User: The target is a glutaredoxin family protein: MAIPDVVLLTKADCHLCTEARAAVERVTKSLGVQWTEQRIDSDPQLQERFAEEIPVVLVNGIQRDFWKIDEERLTRTLKKVLES
The starting antibody Fv, numbered sequentially along each chain, is: VH: QVQLVQSGAEVKKPGASVKVSCKASGYSFEYSIIHWVRQAPGQGLEWMGRILALYDTTKYAPRLQDRVTMTRDTSTSTVYMELSSLRSEDTAVYYCARHIRYTGPLGYWGQGTTVTVSS VL: DVVMTQSPLSLPVTLGQPASISCKSSQSLSLPLVIGDLNWFQQRPGQSPRRLIYEISKRDSGVPDRFSGSGSGTDFTLKISRVEAEDVGVYYCMQHLYSPYTFGQGTRLEIK

Computed backbone of the complex, before any changes:
């Protein structure tokens, strides 16, 4: 059974992050999957790559969405990982 | 259907500026990210930068950052790339390309705009 | 800048035979939480580039399954299992983990 590694990247002063957290929580809860939040504020490499796209959803290290999170698409993505 | 339609070919003299347009259709422009890539005759591809429509923010390749400006007009769903202080080595085909939200950068390309810089 | 080095730069192939293109990056394209910022593009003669592969190994819509991508770290490969006449063109890898985004030099695939 493949367990998805779901990470939401966030930063300080992020006005879209509240909705993104809620979206990720709803999807992961409905599928029984855990997720974590990673602040990028103290990580220069993550800032360089992602700061303008925050909030970002990573699944198994791959960017799957950013800014406003599409819950239906995230659900399909996580189901594919669970079914592999 | 997604389309990126670019403005027509340009011939310029050294020292002039050129402004190429790229009109997007078929998707919400608010979350659009448009990249610009150029290709000199017989050569490879060079990423020039990108513009994020949501925040009207840009990131440019360091080699070009003092000469390139990218802007957008949300009312017409159009982005622009302006390159100033043109040199003969700026002769190239200039492409706009769309960042596909779920699969990443450069997923769909415009038809290209030839810019020729000659004295 | 991250330098992307392709080999070979010229690739003559007999129809129906496999082809393989190597792309090596001057820095690892992995961060602790991030992988997959490596794409492949095809440019047929006289046309705009077309993305073939994203996230190292994912085929774009409409890309035949004879194309496959693989690799990690600094070493990446595009394979064509059986080359067809329509595959003639130049192939580029590109990284987008670090700014500026950078392409390989291109590999020209031709039918011999």

Model: All structures and outcomes here are computed predictions, with no binding measurements behind them.

User: The first candidate is heavy-chain R101K. What does it do?

Model: The arginine forms a salt bridge with target D65, lies against F66 and hydrogen-bonds to its backbone. With lysine the modelled interface improves, making this the current lead. K101 keeps those contacts and adds a hydrogen bond to target K68's backbone, while heavy-chain H99 loses its packing against F66. The shorter side chain may fit better, though the contacts don't settle why.

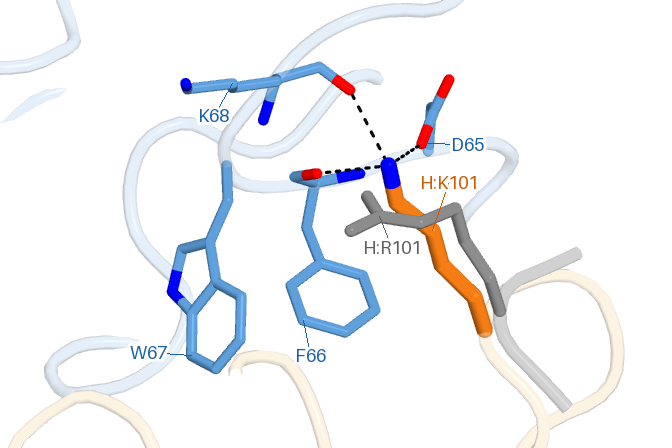
Heavy-chain R101K, old side chain gray and new orange, with target D65, F66, W67 and K68 in blue. Here and below, any dashes link polar atoms that lie close in one sampled model; the description keeps to bonds found in a majority of the models.

User: What about heavy-chain K101R with light-chain I35T/H96F?

Model: K101 holds the contacts just described, I35 rests against target G61 and I62, and H96's backbone hydrogen-bonds to target R49. These edits are predicted to weaken binding. R101 keeps the lysine's contacts, K68 included, and F96 meets R49. T35 gains a hydrogen bond to target N60 but loses the packing, and light-chain D37 loses its salt bridge to R49, so the cost may lie in the light chain.

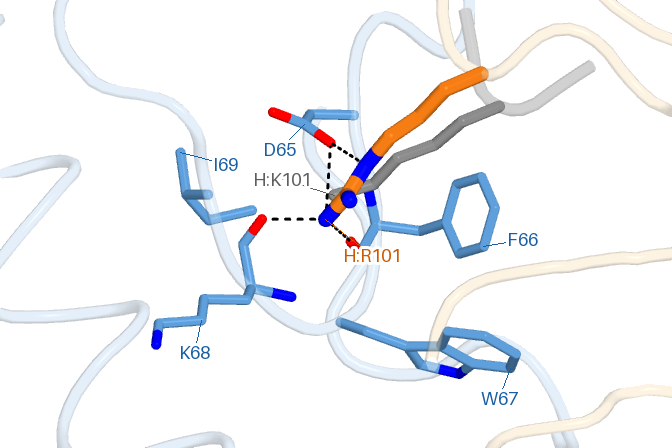
Heavy-chain K101R beside target D65, F66 and K68.

User: And heavy-chain R50G/Y55R with light-chain G36T?

Model: R50 pairs with target E52, Y55 lies against target W67, and G36 grazes target I62. The modelled interface deteriorates sharply. G50 and T36 make no lasting contact, and R55 only brushes the target. Losing both a salt bridge and aromatic packing is a plausible cause.

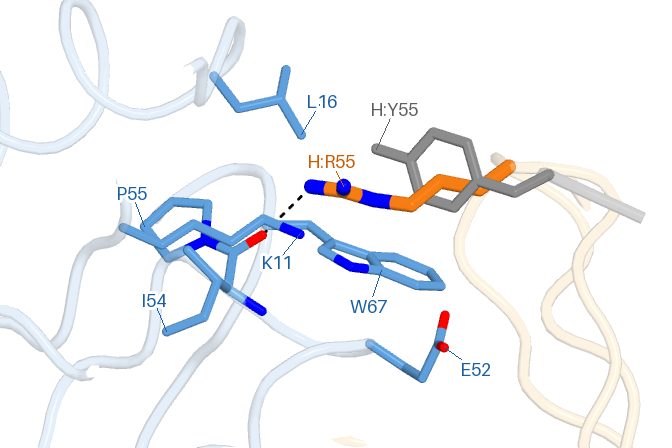
Heavy-chain Y55R with target L16, E52, I54 and W67.

User: How does heavy-chain I33P fare?

Model: I33 sits against target F66 and W67. Proline is expected to reduce affinity. It keeps F66 but loses W67, probably because its compact ring cannot span both aromatics.

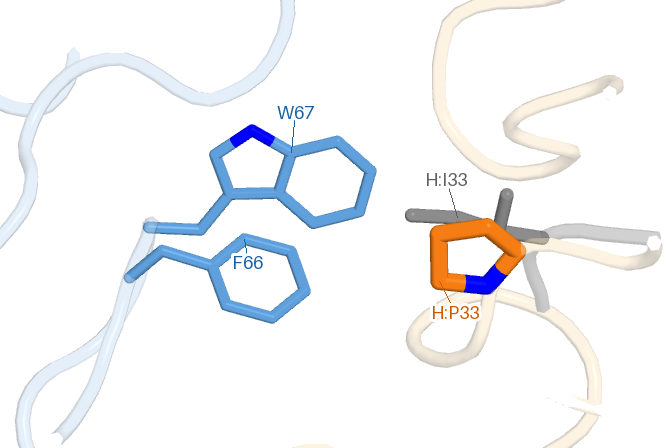
Heavy-chain I33P beside target F66 and W67.

User: Next is heavy-chain H99Q with light-chain L33G/K58Q.

Model: H99 grazes target E53 and F66, L33 touches target Q38, and K58 sits near the similarly charged target R64. This candidate is predicted to strengthen binding and becomes the current lead. Q99 and G33 make only faint contacts, while Q58 settles against target I62 and the backbone of heavy-chain Y102 hydrogen-bonds to R64. Relieving charge repulsion may help, but no edit can be credited alone.

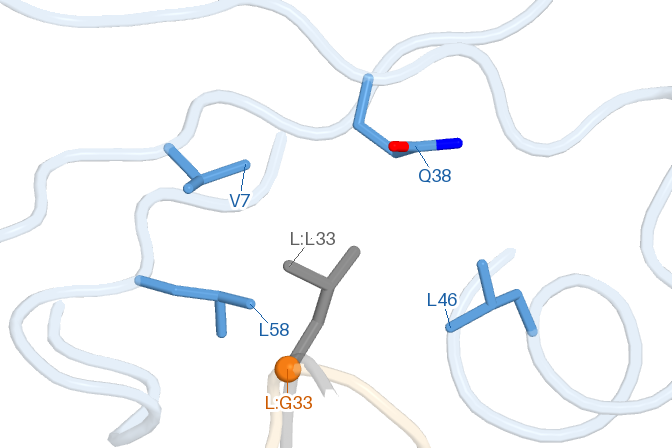
Light-chain L33G with target V7, Q38, L46 and L58.

User: What happens with heavy-chain L52Y?

Model: L52 nestles against target E52 and W67. A large drop in affinity is expected. Tyrosine keeps both and reaches target E53, but heavy-chain Y31 loses W67 and heavy-chain I33 loses E53. The larger ring may displace its neighbours.

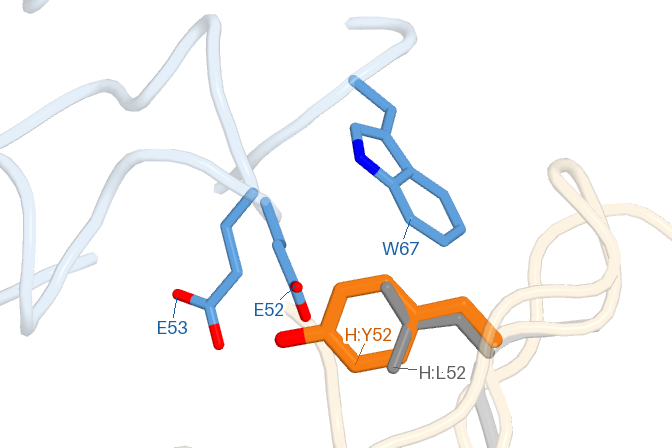
Heavy-chain L52Y among target E52, E53 and W67.

User: And heavy-chain K59Y with light-chain I35Y?

Model: K59 forms a salt bridge with target E52, while I35 contacts target G61 and I62 and shares a backbone hydrogen bond with G61. The edits are predicted to weaken binding greatly. No reliable bound arrangement emerges, so lost charge pairing and excess bulk are only guesses.

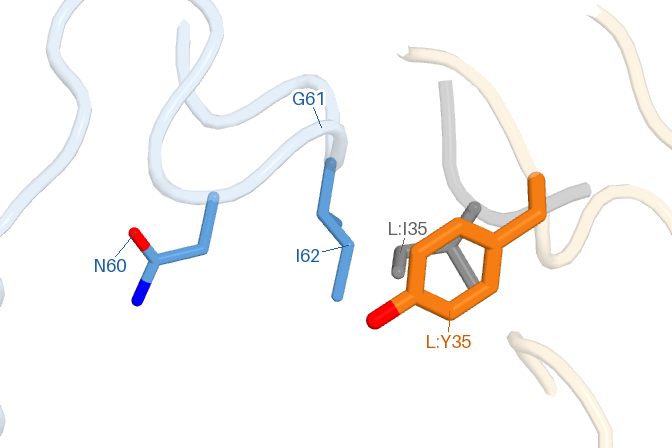
Light-chain I35Y with target N60, G61 and I62.

User: What does heavy-chain S32F/L54W do?

Model: S32 skims target W67, and L54 rests against it. The modelled interface deteriorates markedly. F32 finds no stable contact and W54 only grazes W67, suggesting that these large rings cannot both fit usefully around it.

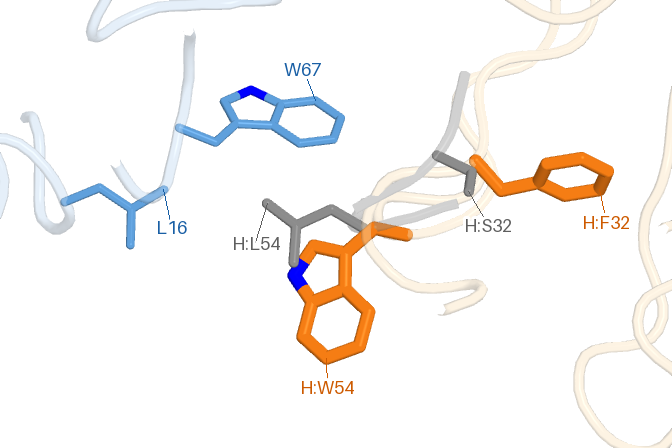
Heavy-chain S32F/L54W near target L16 and W67.

User: Consider heavy-chain Y31P/K101L with light-chain G33F.

Model: Y31 lies against target W67 and K68, K101 bonds to target D65 and the F66 and K68 backbones, and G33 brushes target L58 and G61. Affinity is expected to fall steeply. P31 loses contact, and L101 keeps only its packing against F66. F33 gains target V7, Q38 and L46, which apparently cannot offset those losses.

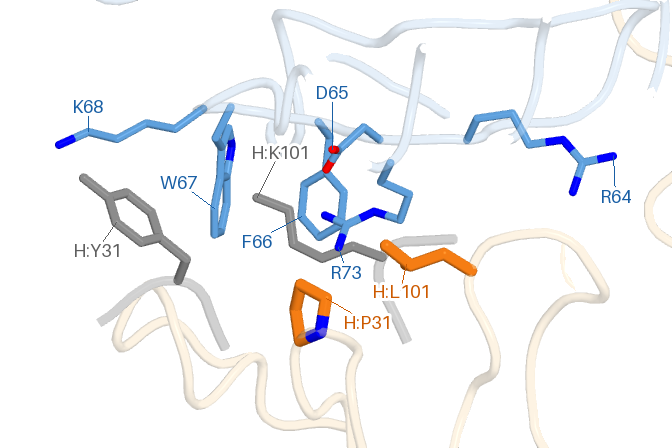
Heavy-chain Y31P/K101L with target D65, F66, W67 and K68.

User: What about light-chain V34Q?

Model: V34 sits against target F50. Glutamine is predicted to weaken binding substantially. It merely grazes target R49, and the antibody shifts, gaining hydrogen bonds elsewhere but losing heavy-chain contacts with target E53 and F66. The small hydrophobic valine probably helps position the whole binder.

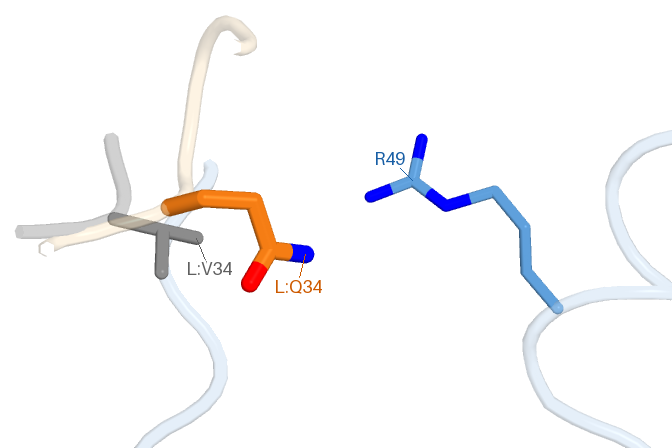
Light-chain V34Q near target R49, with the old binder laid onto the new pose.

User: Next comes heavy-chain Y102T with light-chain L31V/G33D.

Model: Y102 contacts target R64, R73 and T77, L31 contacts target Q45, L46 and R49, and G33 skims target L58 and G61. The modelled interface deteriorates severely. The antibody has no dependable placement, so there are no new contacts to explain the result.

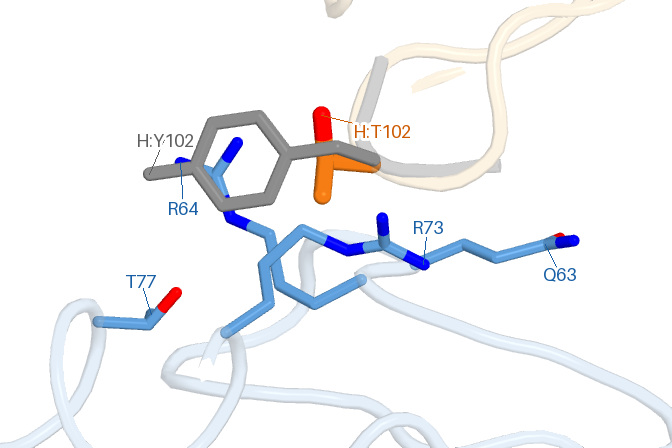
Heavy-chain Y102T, laid onto the earlier design's pose, with target R64, R73 and T77.

User: And heavy-chain R50K with light-chain G33D/Y98F?

Model: R50 pairs with target E52 and E53, G33 makes its faint contacts, and Y98 hydrogen-bonds to target Q45. This combination is expected to reduce affinity. K50 preserves the salt bridges, D33 only brushes the surface, and F98 loses the Q45 bond. The missing hydroxyl may matter, though its effect isn't isolated.

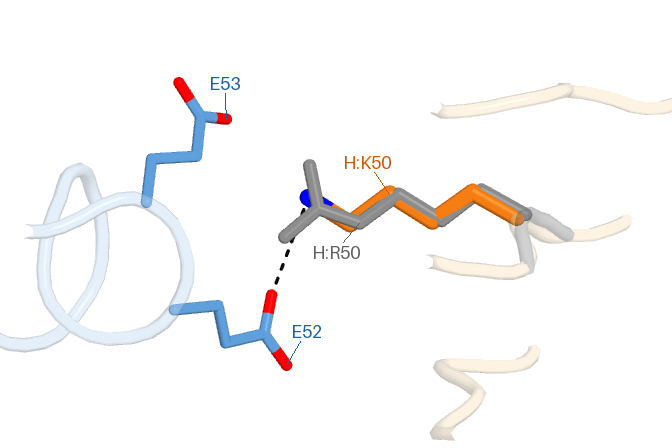
Heavy-chain R50K beside target E52 and E53.

User: How about heavy-chain Y55K with light-chain L97W?

Model: Y55 leans on target W67, and L97 on target R49. Much weaker binding is predicted. W97 covers both R49 and target F50, but light-chain L31 loses R49 and K55 holds nothing steadily. As with Y55R, removing the ring beside W67 may be costly, although neither edit comes alone.

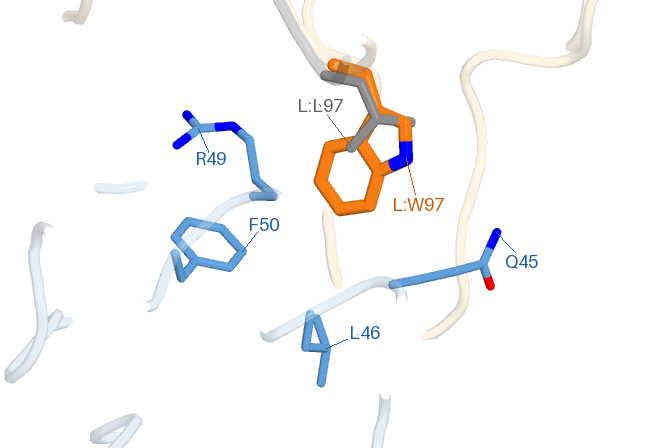
Light-chain L97W with target Q45, L46, R49 and F50.

User: What follows from heavy-chain S32P/Y102F?

Model: S32 grazes target W67, while Y102 touches target R64, R73 and T77, its backbone bonding to R64. The modelled interface deteriorates greatly. P32 loses contact, F102 lies against target D65, D70 and R73 without the R64 bond, and heavy-chain K101 loses its hydrogen bond to target F66. Either edit might be disturbing the loops.

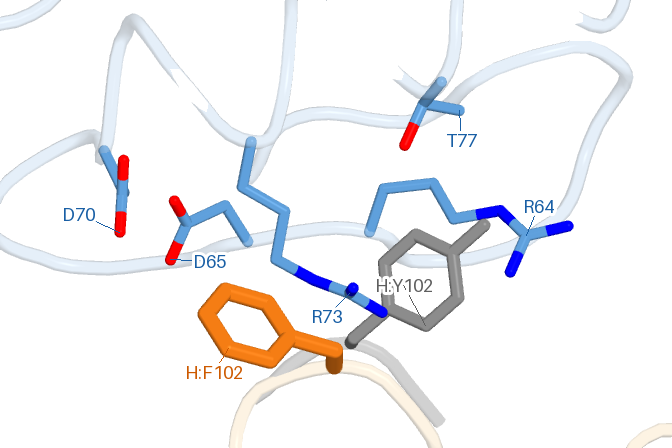
Heavy-chain Y102F among target R64, D65, D70, R73 and T77.

User: And light-chain I35Q/D37Y/Q58T?

Model: I35 and Q58 both touch target I62, and D37 forms a salt bridge with target R49. The edits are predicted to weaken binding. Q35 adds a hydrogen bond to target N60's backbone, Y37 meets target R49, F50 and Q63, and T58 loses contact. The gains may not repay the lost salt bridges, from D37 to R49 and from heavy-chain R50 to target E53.

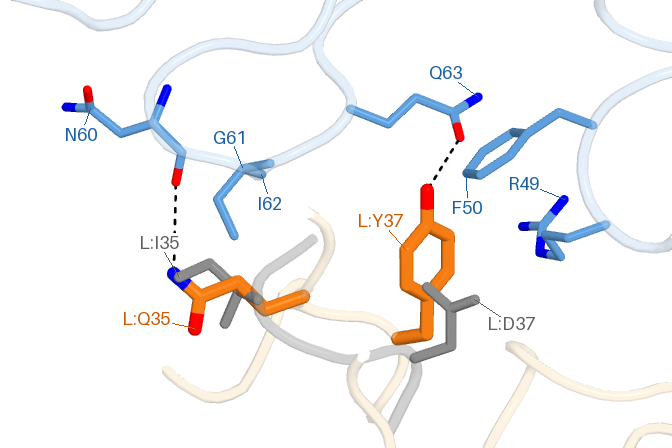
Light-chain I35Q/D37Y with target R49, F50, N60, I62 and Q63.

User: What about heavy-chain K59H with light-chain G33T?

Model: K59 pairs with target E52, and G33 skims target L58 and G61. Reduced affinity is expected. H59 still touches E52, but neither it nor heavy-chain R50 forms a salt bridge there, a likely cost. T33 makes only glancing contacts, and light-chain L31 loses target L46 and R49.

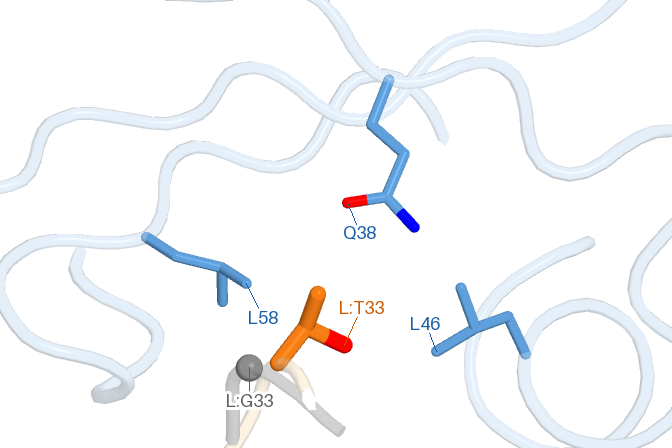
Light-chain G33T near target Q38, L46 and L58.

User: How does heavy-chain Q99Y do?

Model: Q99 lightly touches target E53, Q63 and F66. With tyrosine, the modelled interface deteriorates sharply. Y99 hydrogen-bonds to E53 and Q63 and presses against F66, but heavy-chain I33 loses E53 and heavy-chain K101 loses its bond to the F66 backbone. The ring seems to gain contacts at its neighbours' expense.

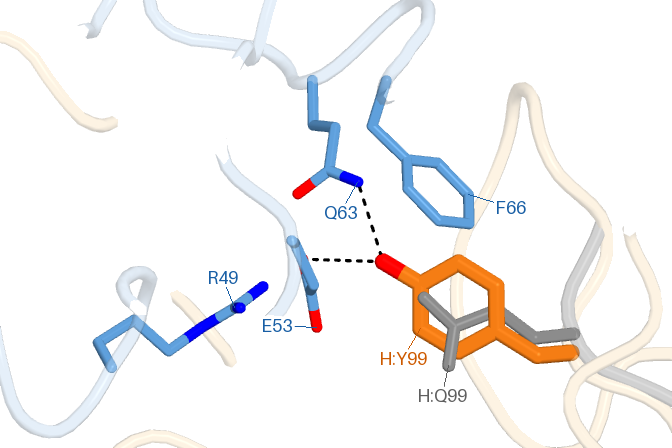
Heavy-chain Q99Y with target R49, E53, Q63 and F66.

User: And heavy-chain E30K/Y102D?

Model: E30 grazes target W67, and Y102 lies against target R64, R73 and T77. The pair is expected to enhance affinity and becomes the current lead. K30 has no stable contact, D102 keeps R64 and R73 along with its backbone bond to R64, and heavy-chain K101 now rests against R73. A negative charge probably suits these arginines, although no salt bridge appears and neither edit is isolated.

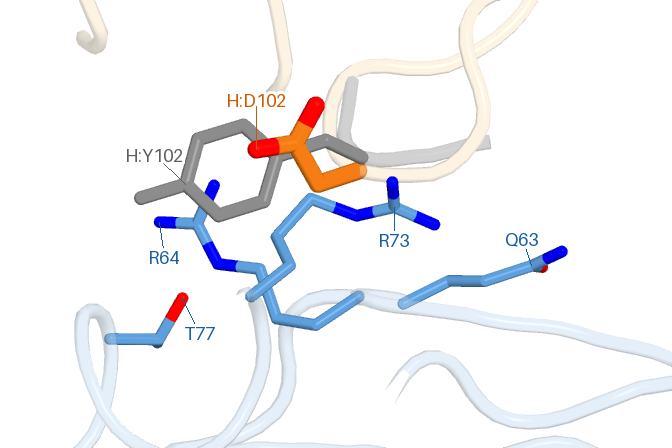
Heavy-chain Y102D with target Q63, R64, R73 and T77.

User: Which design is best overall?

Model: The current lead, with a confidently modelled interface and much stronger predicted binding than the start. It carries heavy-chain E30K/H99Q/R101K/Y102D and light-chain L33G/K58Q.

Its sequence is: VH: QVQLVQSGAEVKKPGASVKVSCKASGYSFKYSIIHWVRQAPGQGLEWMGRILALYDTTKYAPRLQDRVTMTRDTSTSTVYMELSSLRSEDTAVYYCARQIKDTGPLGYWGQGTTVTVSS VL: DVVMTQSPLSLPVTLGQPASISCKSSQSLSLPGVIGDLNWFQQRPGQSPRRLIYEISQRDSGVPDRFSGSGSGTDFTLKISRVEAEDVGVYYCMQHLYSPYTFGQGTRLEIK

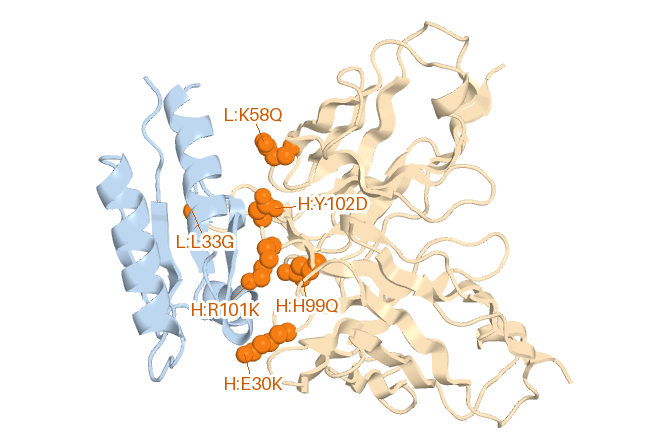
The final complex, target pale blue and binder pale orange, with side chains that differ from the start as orange spheres.

User: What does this target want from a binder?

Model: The predictions favor matched charges: heavy-chain R50 and K59 at the target's acidic E52 and E53 patch, heavy-chain K101 at target D65, and light-chain D37 at target R49. Near target R64 and R73, they lean toward an acidic heavy-chain 102 and a neutral light-chain 58, though both come from combined edits.

They also favor snug hydrophobic packing. Heavy-chain Y31, I33, L52, L54 and Y55 surround target W67, light-chain V34 meets target F50, light-chain I35 covers target G61 and I62, and light-chain L31 and L97 lie against target R49.

The clearest things to avoid are tyrosine at heavy-chain 52 or 99, proline at heavy-chain 33 and polar glutamine at light-chain 34. Combined edits also argue against replacing heavy-chain Y55 with a positive charge. In these models, new contacts seldom pay when they displace existing ones.